# Fitting a nanobody to a bacterial DUF551 protein

How does a binder grip a surface that mixes greasy side chains with acidic loops? Nonpolar groups gain from being covered, while carboxylates and exposed backbone need new partners for any water they lose. That was the problem posed by this site on a bacterial DUF551 domain-containing protein. All the structures and binding effects here came from computation rather than experiment.

The target: MTDWQSMETAPRDGTAIQAEIPGHGSDNIIAWMSGFADINGDDCSCWVFVEDQEPPSCWTDGVCWERNEDGERSVQPTRWKPLN

The starting nanobody: QVQLVESGGGLVQAGGSLRLSCAASGSVGSIKVAGWYRQAPGKQRELVAVIYSRGRTEYADSVEGRSTISSDNAKNTVYLQLSSLKPEDTAVYYCNANLIDLSGGITLEEYWGQGTQVTVSS

Predicted starting complex, target first:
């Protein structure tokens, strides 16, 4: 049985993790996407769903934007554990 | 290992059209974000179009209305349709993708293609 860890220890190298998202359960499989630029040329780094799961509605395009399409911060994952 | 392979470039007259393809090969799960960039001689590489895994697209102002980015998830392939081509569209076009690599676990990785030349003659 693997204990949950705070997001401070979550890998940000692209390794997929299982994460708890408030209001969205704990079976979320996400990974850190880093270094891509949006159309405006701003560098982005954020959590994104790995599996074909329905993301929280505030995660525009399945991405945990700091500012989503409504100008609000996406709900953040709160804890994680390794897959398997 | 995952590779992105571009095709579809070439020489075309102004006003013409081309369809660029970018196929991901190897142990690929899904493409999360993909885009096309271009670099003309003496200029910096610029983002042309982006497609997200859930279908939303974004375009640079310079090509909006003249380009369409799309994906075929079953083939792990991303397309860029260019129409009403102008000489200023002449560049090497690169595809970029952030995708799930299944070869050594489940990881989100960034890949670049080798580039395909588009030349628009007047």
């Amino acid at each position: 049985m693997t204990d949950w860890q705070s997001m401070e220890t979550a890998p940000r190298d692209g390794t997929a993790i299982q994460a708890e998202i408030p209001g969205h359960g704990s079976d979320n499989i996400i990974a850190w996407m880093s270094g891509f630029a949006d159309i405006n040329g701003d560098d982005c780094s954020c959590w994104v769903f790995v599996e074909d799961q329905e993301p929280p509605s505030c995660w525009t395009d399945g991405v945990c934007w700091e500012r989503n399409e409504d100008g609000e911060r996406s709900v953040q994952p709160t804890r994680w554990k390794p897959l398997n | 290992q995952v590779q992105l392979v571009e095709s579809g470039g070439g020489l075309v007259q102004a006003g013409g059209s081309l369809r660029l393809s970018c196929a991901a090969s190897g142990s690929v799960g899904s493409i999360k974000v993909a885009g096309w960039y271009r670099q003309a001689p003496g200029k910096q590489r610029e983002l042309v179009a982006v497609i997200y895994s859930r279908g939303r697209t974004e375009y640079a102002d310079s090509v909006e209305g003249r380009s369409t980015i799309s994906s075929d998830n079953a083939k792990n392939t991303v397309y860029l349709q260019l129409s009403s081509l102008k000489p200023e569209d002449t560049a090497v076009y690169y595809c970029n993708a952030n995708l799930i690599d299944l070869s050594g676990g489940i990881t989100l990785e960034e890949y670049w293609g080798q580039g395909t030349q588009v030349t628009v003659s007047s």

Numbering runs sequentially along each chain, not by an antibody scheme. At the outset, the binder's CDR1 lay near target M33, F49 and V50, CDR2 faced the acidic E54 and D61, and CDR3 paired with the backbone of target G14 and A16. Each mutant was compared with the best design so far, the parent sequence. Substitutions always refer to the binder.

## S30P/N98Y

In the prediction, this pair seemed to help binding. Binder N98 had rested against target M33, whereas tyrosine also reached F36 and hydrogen-bonded to the backbone of S34 and F36. Proline, like serine, only grazed target V50, and binder K32 lost its contacts with that valine. The tyrosine looked the likelier contributor, though neither substitution was tested alone. Both were carried forward.

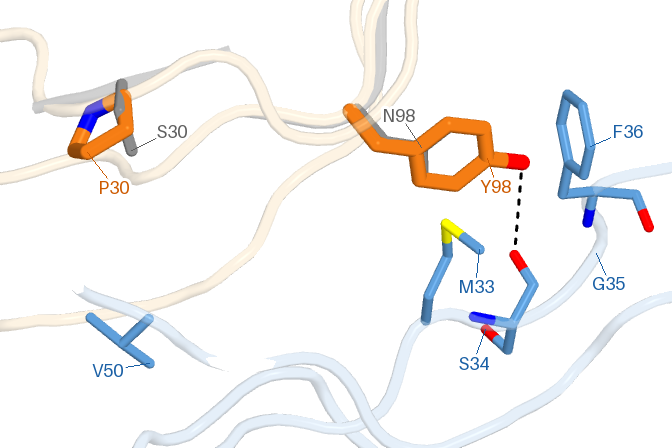
N98Y and S30P near target M33, S34, F36 and V50, with old side chains in gray, new ones in orange and target residues in blue. Dashes in these pictures mark polar contacts in a single prediction; the text counts only contacts that most of the models share.

## P30F

One would expect this mutant to bind more weakly than the parent sequence. Phenylalanine exchanged proline's glancing contact with target V50 for contact with D52. An aspartate alone was perhaps poor company for a large nonpolar ring, and the proline stayed.

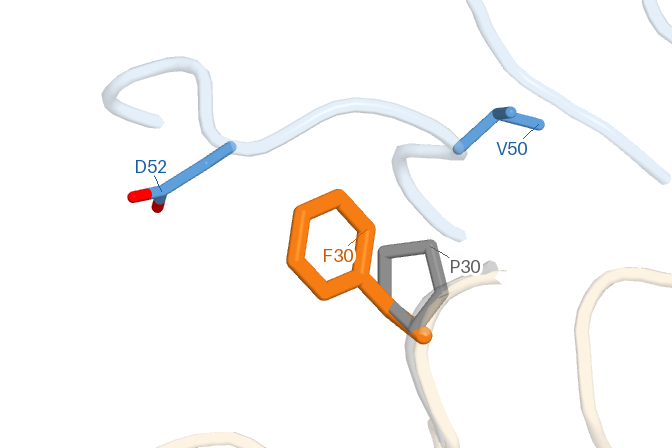
P30F beside target V50 and D52.

## Y52L

Predicted affinity decreased with Y52L. The CDR2 tyrosine had lain against target F36, D61 and W65, and leucine no longer reached F36. Binder E58 also slipped away from target I39. A flat ring probably suited these aromatic neighbors better than a branched chain did.

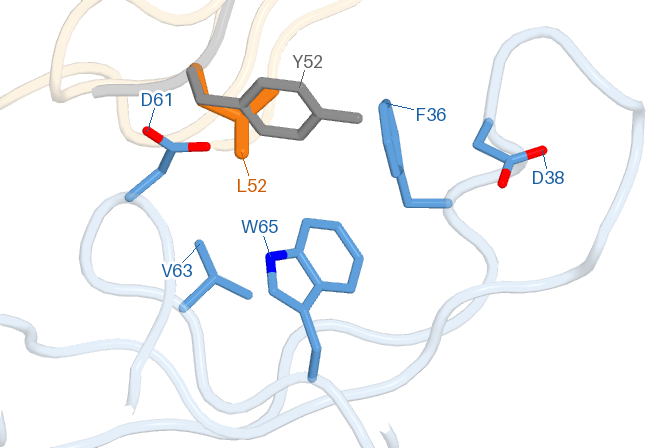
Y52L among target F36, D61, V63 and W65.

## P30F/K32P

Together, these seemed to improve modelled binding. Binder K32 gave up a hydrogen bond to the backbone of target F49, and its replacement settled on V48. Binder F30 now stretched along target V50, E51 and D52. Further away, binder Y52, R54 and I106 picked up contacts with target V63, Q53 and L83, respectively.

Notice that P30F alone had been unfavorable. Proline at 32 may have shaped CDR1 so that the ring could lie along the target loop. This mutant became the parent sequence.

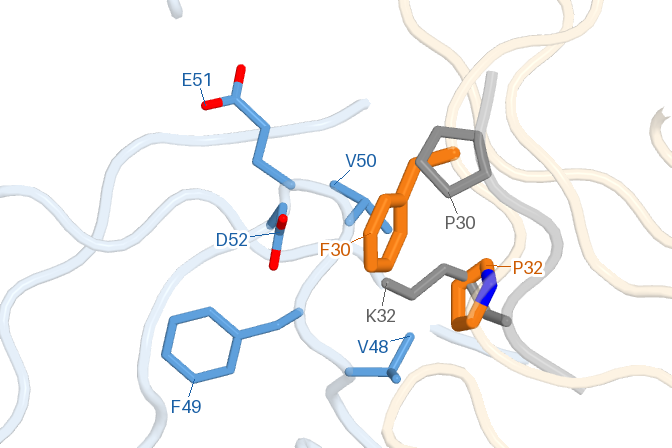
K32P and P30F along target V48 through D52.

## S53N/T107L

This mutant would be expected to bind about as tightly as the parent sequence. Binder S53 had scarcely met target D61, and asparagine found no lasting partner. Leucine at 107 leaned on target G14 just as threonine had. Neither substitution was kept.

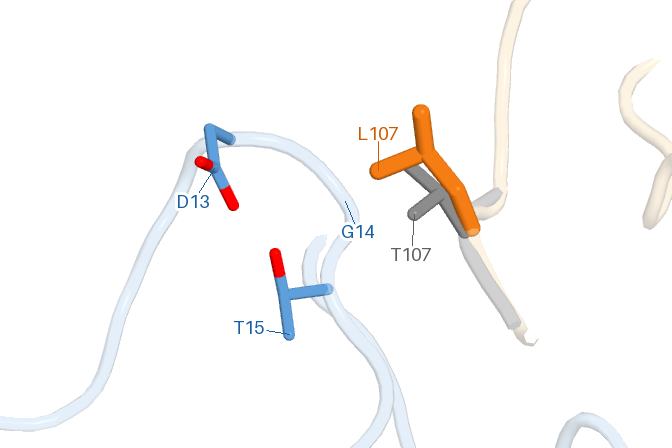
T107L beside target D13, G14 and T15.

## F30S/L108I

Computed affinity fell sharply. Serine merely brushed target V50, leaving E51 and D52 behind. Isoleucine at 108 kept the backbone hydrogen bond to target G14 and the packing on A31 and M33, but lost V50. Binder P32 and Y52 also parted from target V48 and V63, respectively. Both substitutions reduced packing on V50, so this mutant could not apportion the blame.

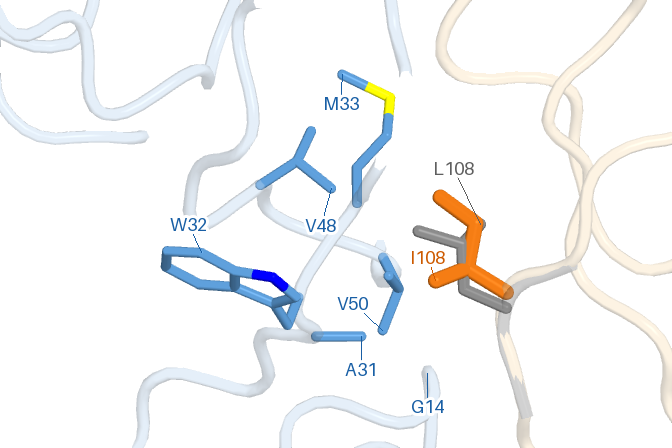
L108I among target G14, A31, M33 and V50.

## Y52F

Removing this hydroxyl seemed not to matter for predicted binding. Phenylalanine touched target F36, D61, V63 and W65, as tyrosine had, which suggested that the ring did the work. The parent sequence retained tyrosine.

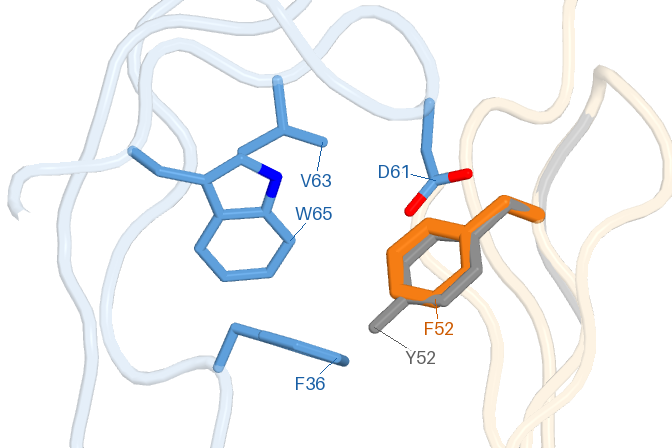
Y52F against target F36, D61, V63 and W65.

## R54K/L108I

One would expect weaker binding from this pair. Lysine made salt bridges with target D52 and E54, but lacked arginine's hydrogen bond to the Q53 backbone and its packing on P55. Isoleucine at 108 this time lost target M33. The extra salt bridge apparently did not offset the losses, though either substitution could have been responsible.

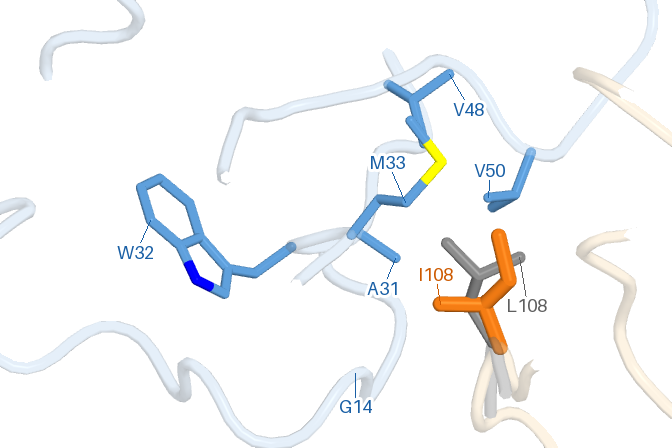
L108I with target G14, A31, M33 and V50 nearby.

## F30S

Predicted affinity dropped steeply with this single substitution. Serine hydrogen-bonded to the backbone of target V50, and binder P32 gained contact with that valine, but the ring's broad packing across V50, E51 and D52 was gone. This isolated the value of F30 in the P32 background: a small polar residue could not replace it, even with a new hydrogen bond.

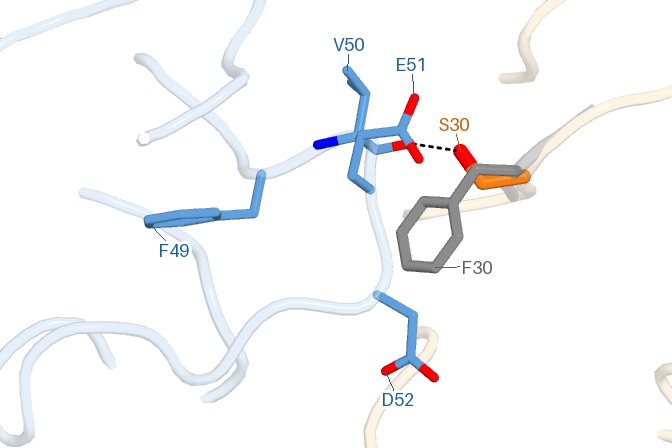
F30S beside target F49, V50, E51 and D52.

## F30S/I106E

This combination seemed to hurt computed binding badly. Serine again contacted only target V50. In CDR3, glutamate lost isoleucine's backbone hydrogen bond with target A16 and its packing on A16 and L83. A carboxylate was plausibly unwelcome on that nonpolar patch, but F30S alone had already caused a large loss.

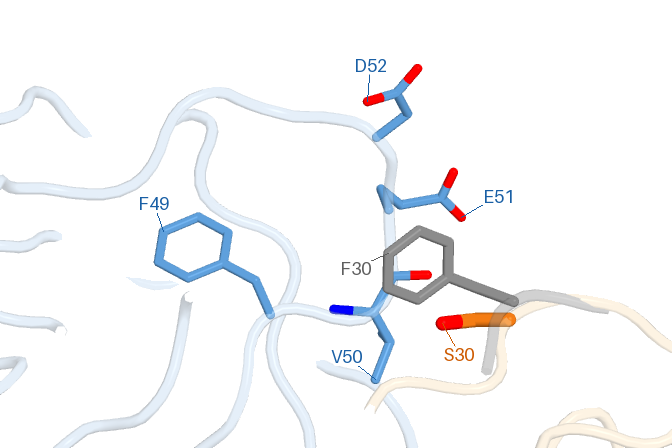
F30S facing target F49 through D52.

## V33H/Y98L

Far weaker binding would be expected here. Binder V33 and Y98 had both covered target M33 and F36, with the tyrosine also bonding to the backbone from S34 to F36. The mutant could not be placed reliably on the target, so its contacts were unknown. Putting a polar ring on this greasy patch while removing the tyrosine may have disrupted the center of the interface.

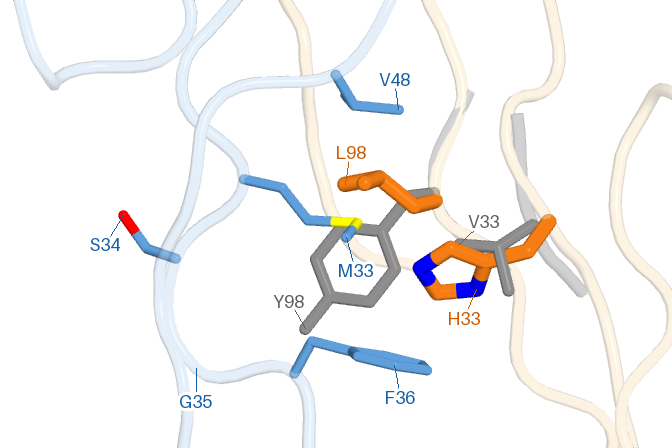
Y98L and V33H, laid onto the parent sequence's pose, near target M33, S34, G35 and F36.

## Y52I

Modelled affinity declined. Of tyrosine's target partners, isoleucine held only D61, losing F36, V63 and W65. Binder R54 traded its bond to target Q53 for a salt bridge with D52, and binder I106 lost packing on A16. As with leucine, an aliphatic chain seemed unable to span the ring's space.

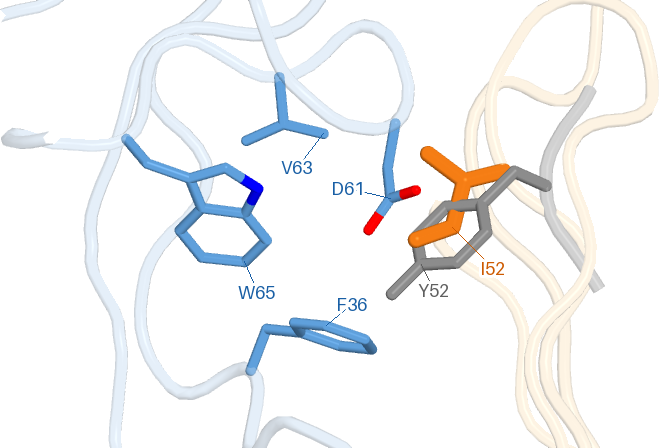
Y52I among target F36, D61, V63 and W65.

## F30M/T107D

These substitutions appeared to hurt predicted binding. Methionine reached the same target residues as phenylalanine, while aspartate exchanged packing on target G14 for a hydrogen bond to T15. Binder I106 shifted its packing from target A16 to T15. The contacts did not clearly explain the loss; methionine's flexibility or an added negative charge near target D13 might have contributed.

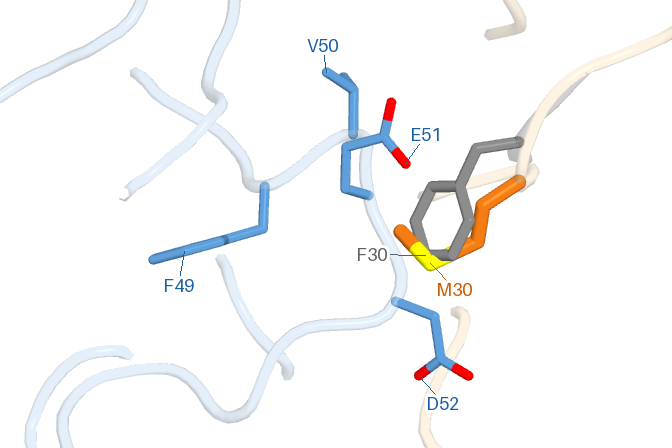
F30M alongside target V50, E51 and D52.

## F30Y/Y98F

One would expect this mutant to hold the target about as tightly as the parent sequence. Tyrosine at 30 preserved the packing on target V50, E51 and D52. Phenylalanine at 98 lost the hydrogen bonds to the target backbone but lay against M33, S34 and F36. The rings seemed more important than the hydroxyls, although opposing effects could have cancelled. The pair was not adopted.

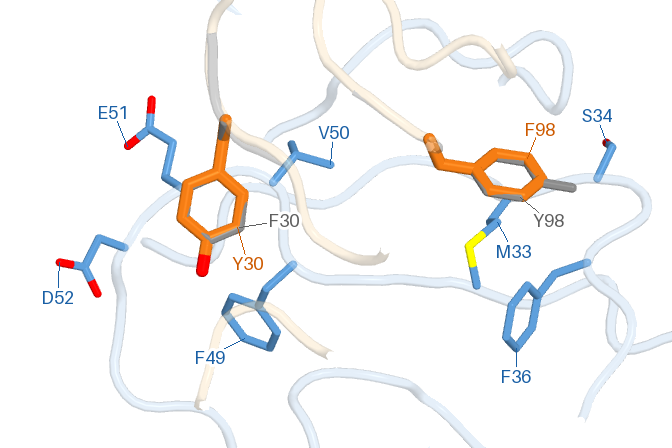
Y98F and F30Y with target M33, S34, F36 and F49 through D52.

## I106P

Predicted affinity increased. Proline kept the backbone hydrogen bond with target A16, yet lost isoleucine's packing on A16 and L83, so contacts alone did not explain the gain. Proline can still accept a hydrogen bond through its carbonyl, and its ring may have held CDR3 in a shape ready to pair. This mutant became the parent sequence.

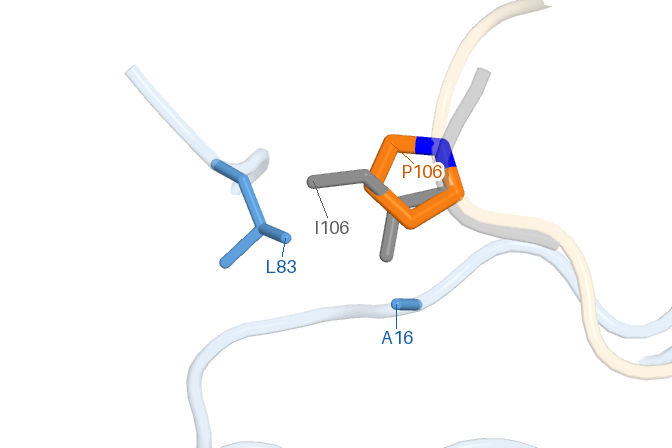
I106P near target A16 and L83.

## F30L/L108K

In the modelling, this pair seemed to damage binding severely. Binder F30 had covered target F49 through D52, and L108 had nestled among target G14, A31, M33 and V50. No dependable arrangement emerged for the mutant. Burying lysine's charge in that nonpolar hollow would probably be costly, but the ring at 30 was lost too.

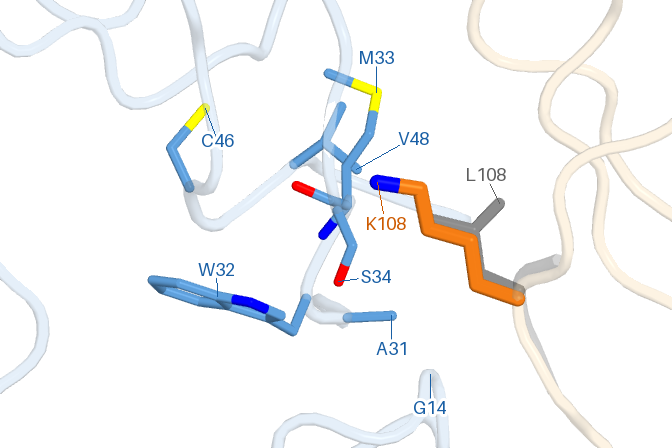
L108K, laid onto the parent sequence's pose, near target G14, A31, M33 and V48.

## R54Q/L108F

One would expect this mutant to bind much more weakly. Glutamine still touched target P55, but lost the salt bridge to E54, the bond to Q53 and the contact with D61. Phenylalanine kept the backbone bond to target G14 but lost M33, and binder Y98 lost its bond to target S34. Lost charge, an ill-fitting ring or both could have been the cause.

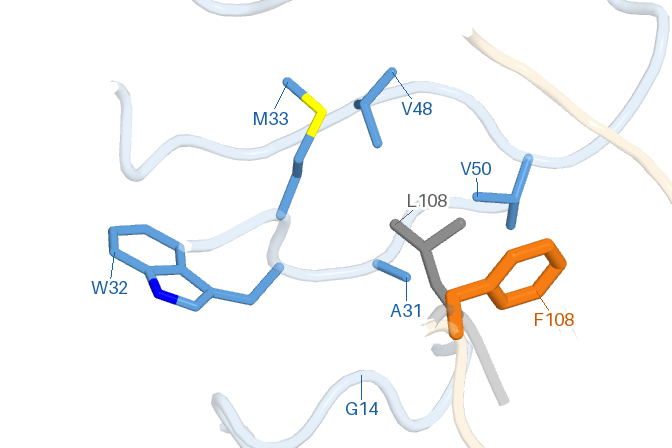
L108F among target G14, A31, M33 and V50.

## F30K/Y59I

Computed affinity went down. Lysine touched only target V50 and formed no salt bridge with E51 or D52. Binder position 59 skimmed target I39 both before and after. Losing the ring was the likelier cause, and nearby acids evidently did not guarantee lysine a partner.

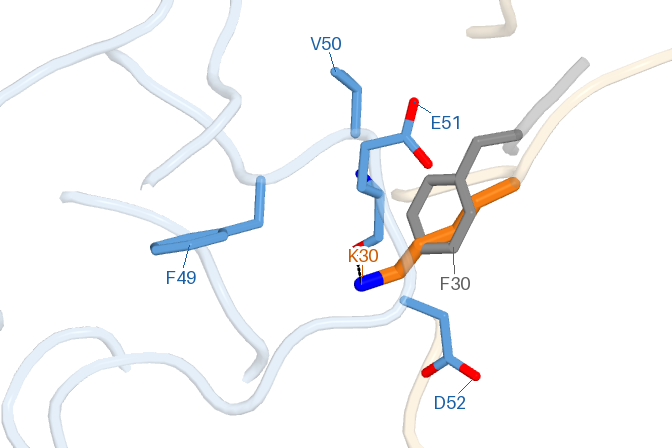
F30K beside target F49, V50, E51 and D52.

## F30S/Y52F

This pair seemed to weaken predicted binding. Serine replaced the packing across target F49 through D52 with a hydrogen bond to the V50 backbone. Phenylalanine at 52 kept tyrosine's partners and added target V63. The earlier single substitutions pointed to F30S as the cause, although the loss was milder here than in the other F30S mutants.

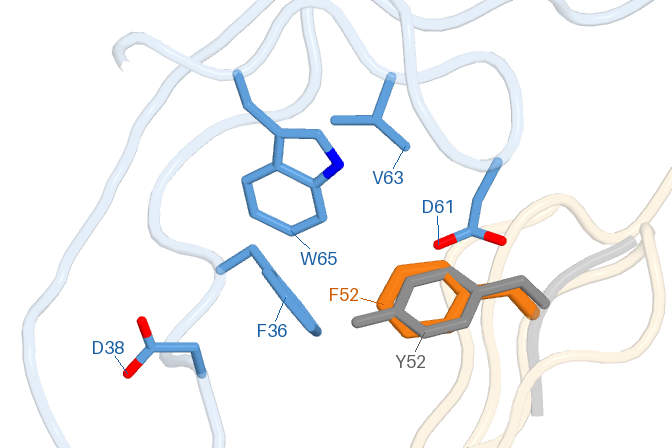
Y52F near target F36, D61, V63 and W65.

## S30F/K32P/N98Y/I106P

The best design overall carried these four substitutions and was predicted to bind far better than the starting nanobody, with a confidently modelled interface.

Its sequence: QVQLVESGGGLVQAGGSLRLSCAASGSVGFIPVAGWYRQAPGKQRELVAVIYSRGRTEYADSVEGRSTISSDNAKNTVYLQLSSLKPEDTAVYYCNAYLIDLSGGPTLEEYWGQGTQVTVSS

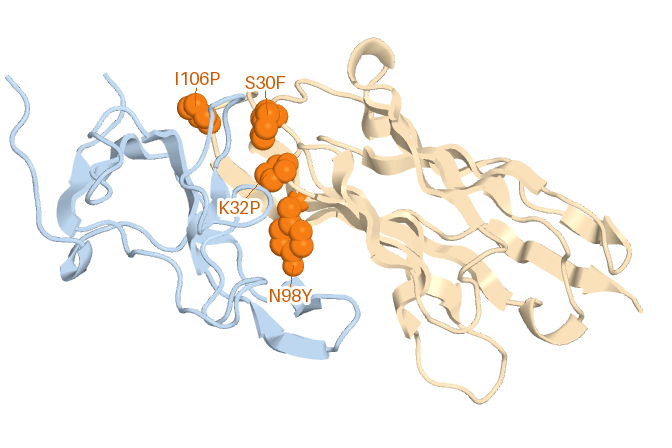
The whole final complex, with the target in pale blue, the binder in pale orange and side chains that differ from the start as orange spheres.

So what did this target want? The predictions favored aromatic rings at three binder positions: 30 along target F49 through D52, 52 against target F36 and W65, and 98 over target M33 and F36, beside binder V33. Phenylalanine or tyrosine appeared acceptable at each, but the ring at 30 paid off only alongside P32. Proline was also favored at binder 106, where CDR3 paired with the target backbone.

The favored designs kept binder L108 in the hollow by target A31, M33 and V50, and binder R54 opposite target E54, although replacements at these two positions were tested only in pairs. The predictions argued against serine at 30 and aliphatic chains at 52 and, less directly, against adding charge at 30 or at 106 through 108. For all its acids, this surface favored broad rings, retained backbone pairing and probably stiffer loops over additional charges.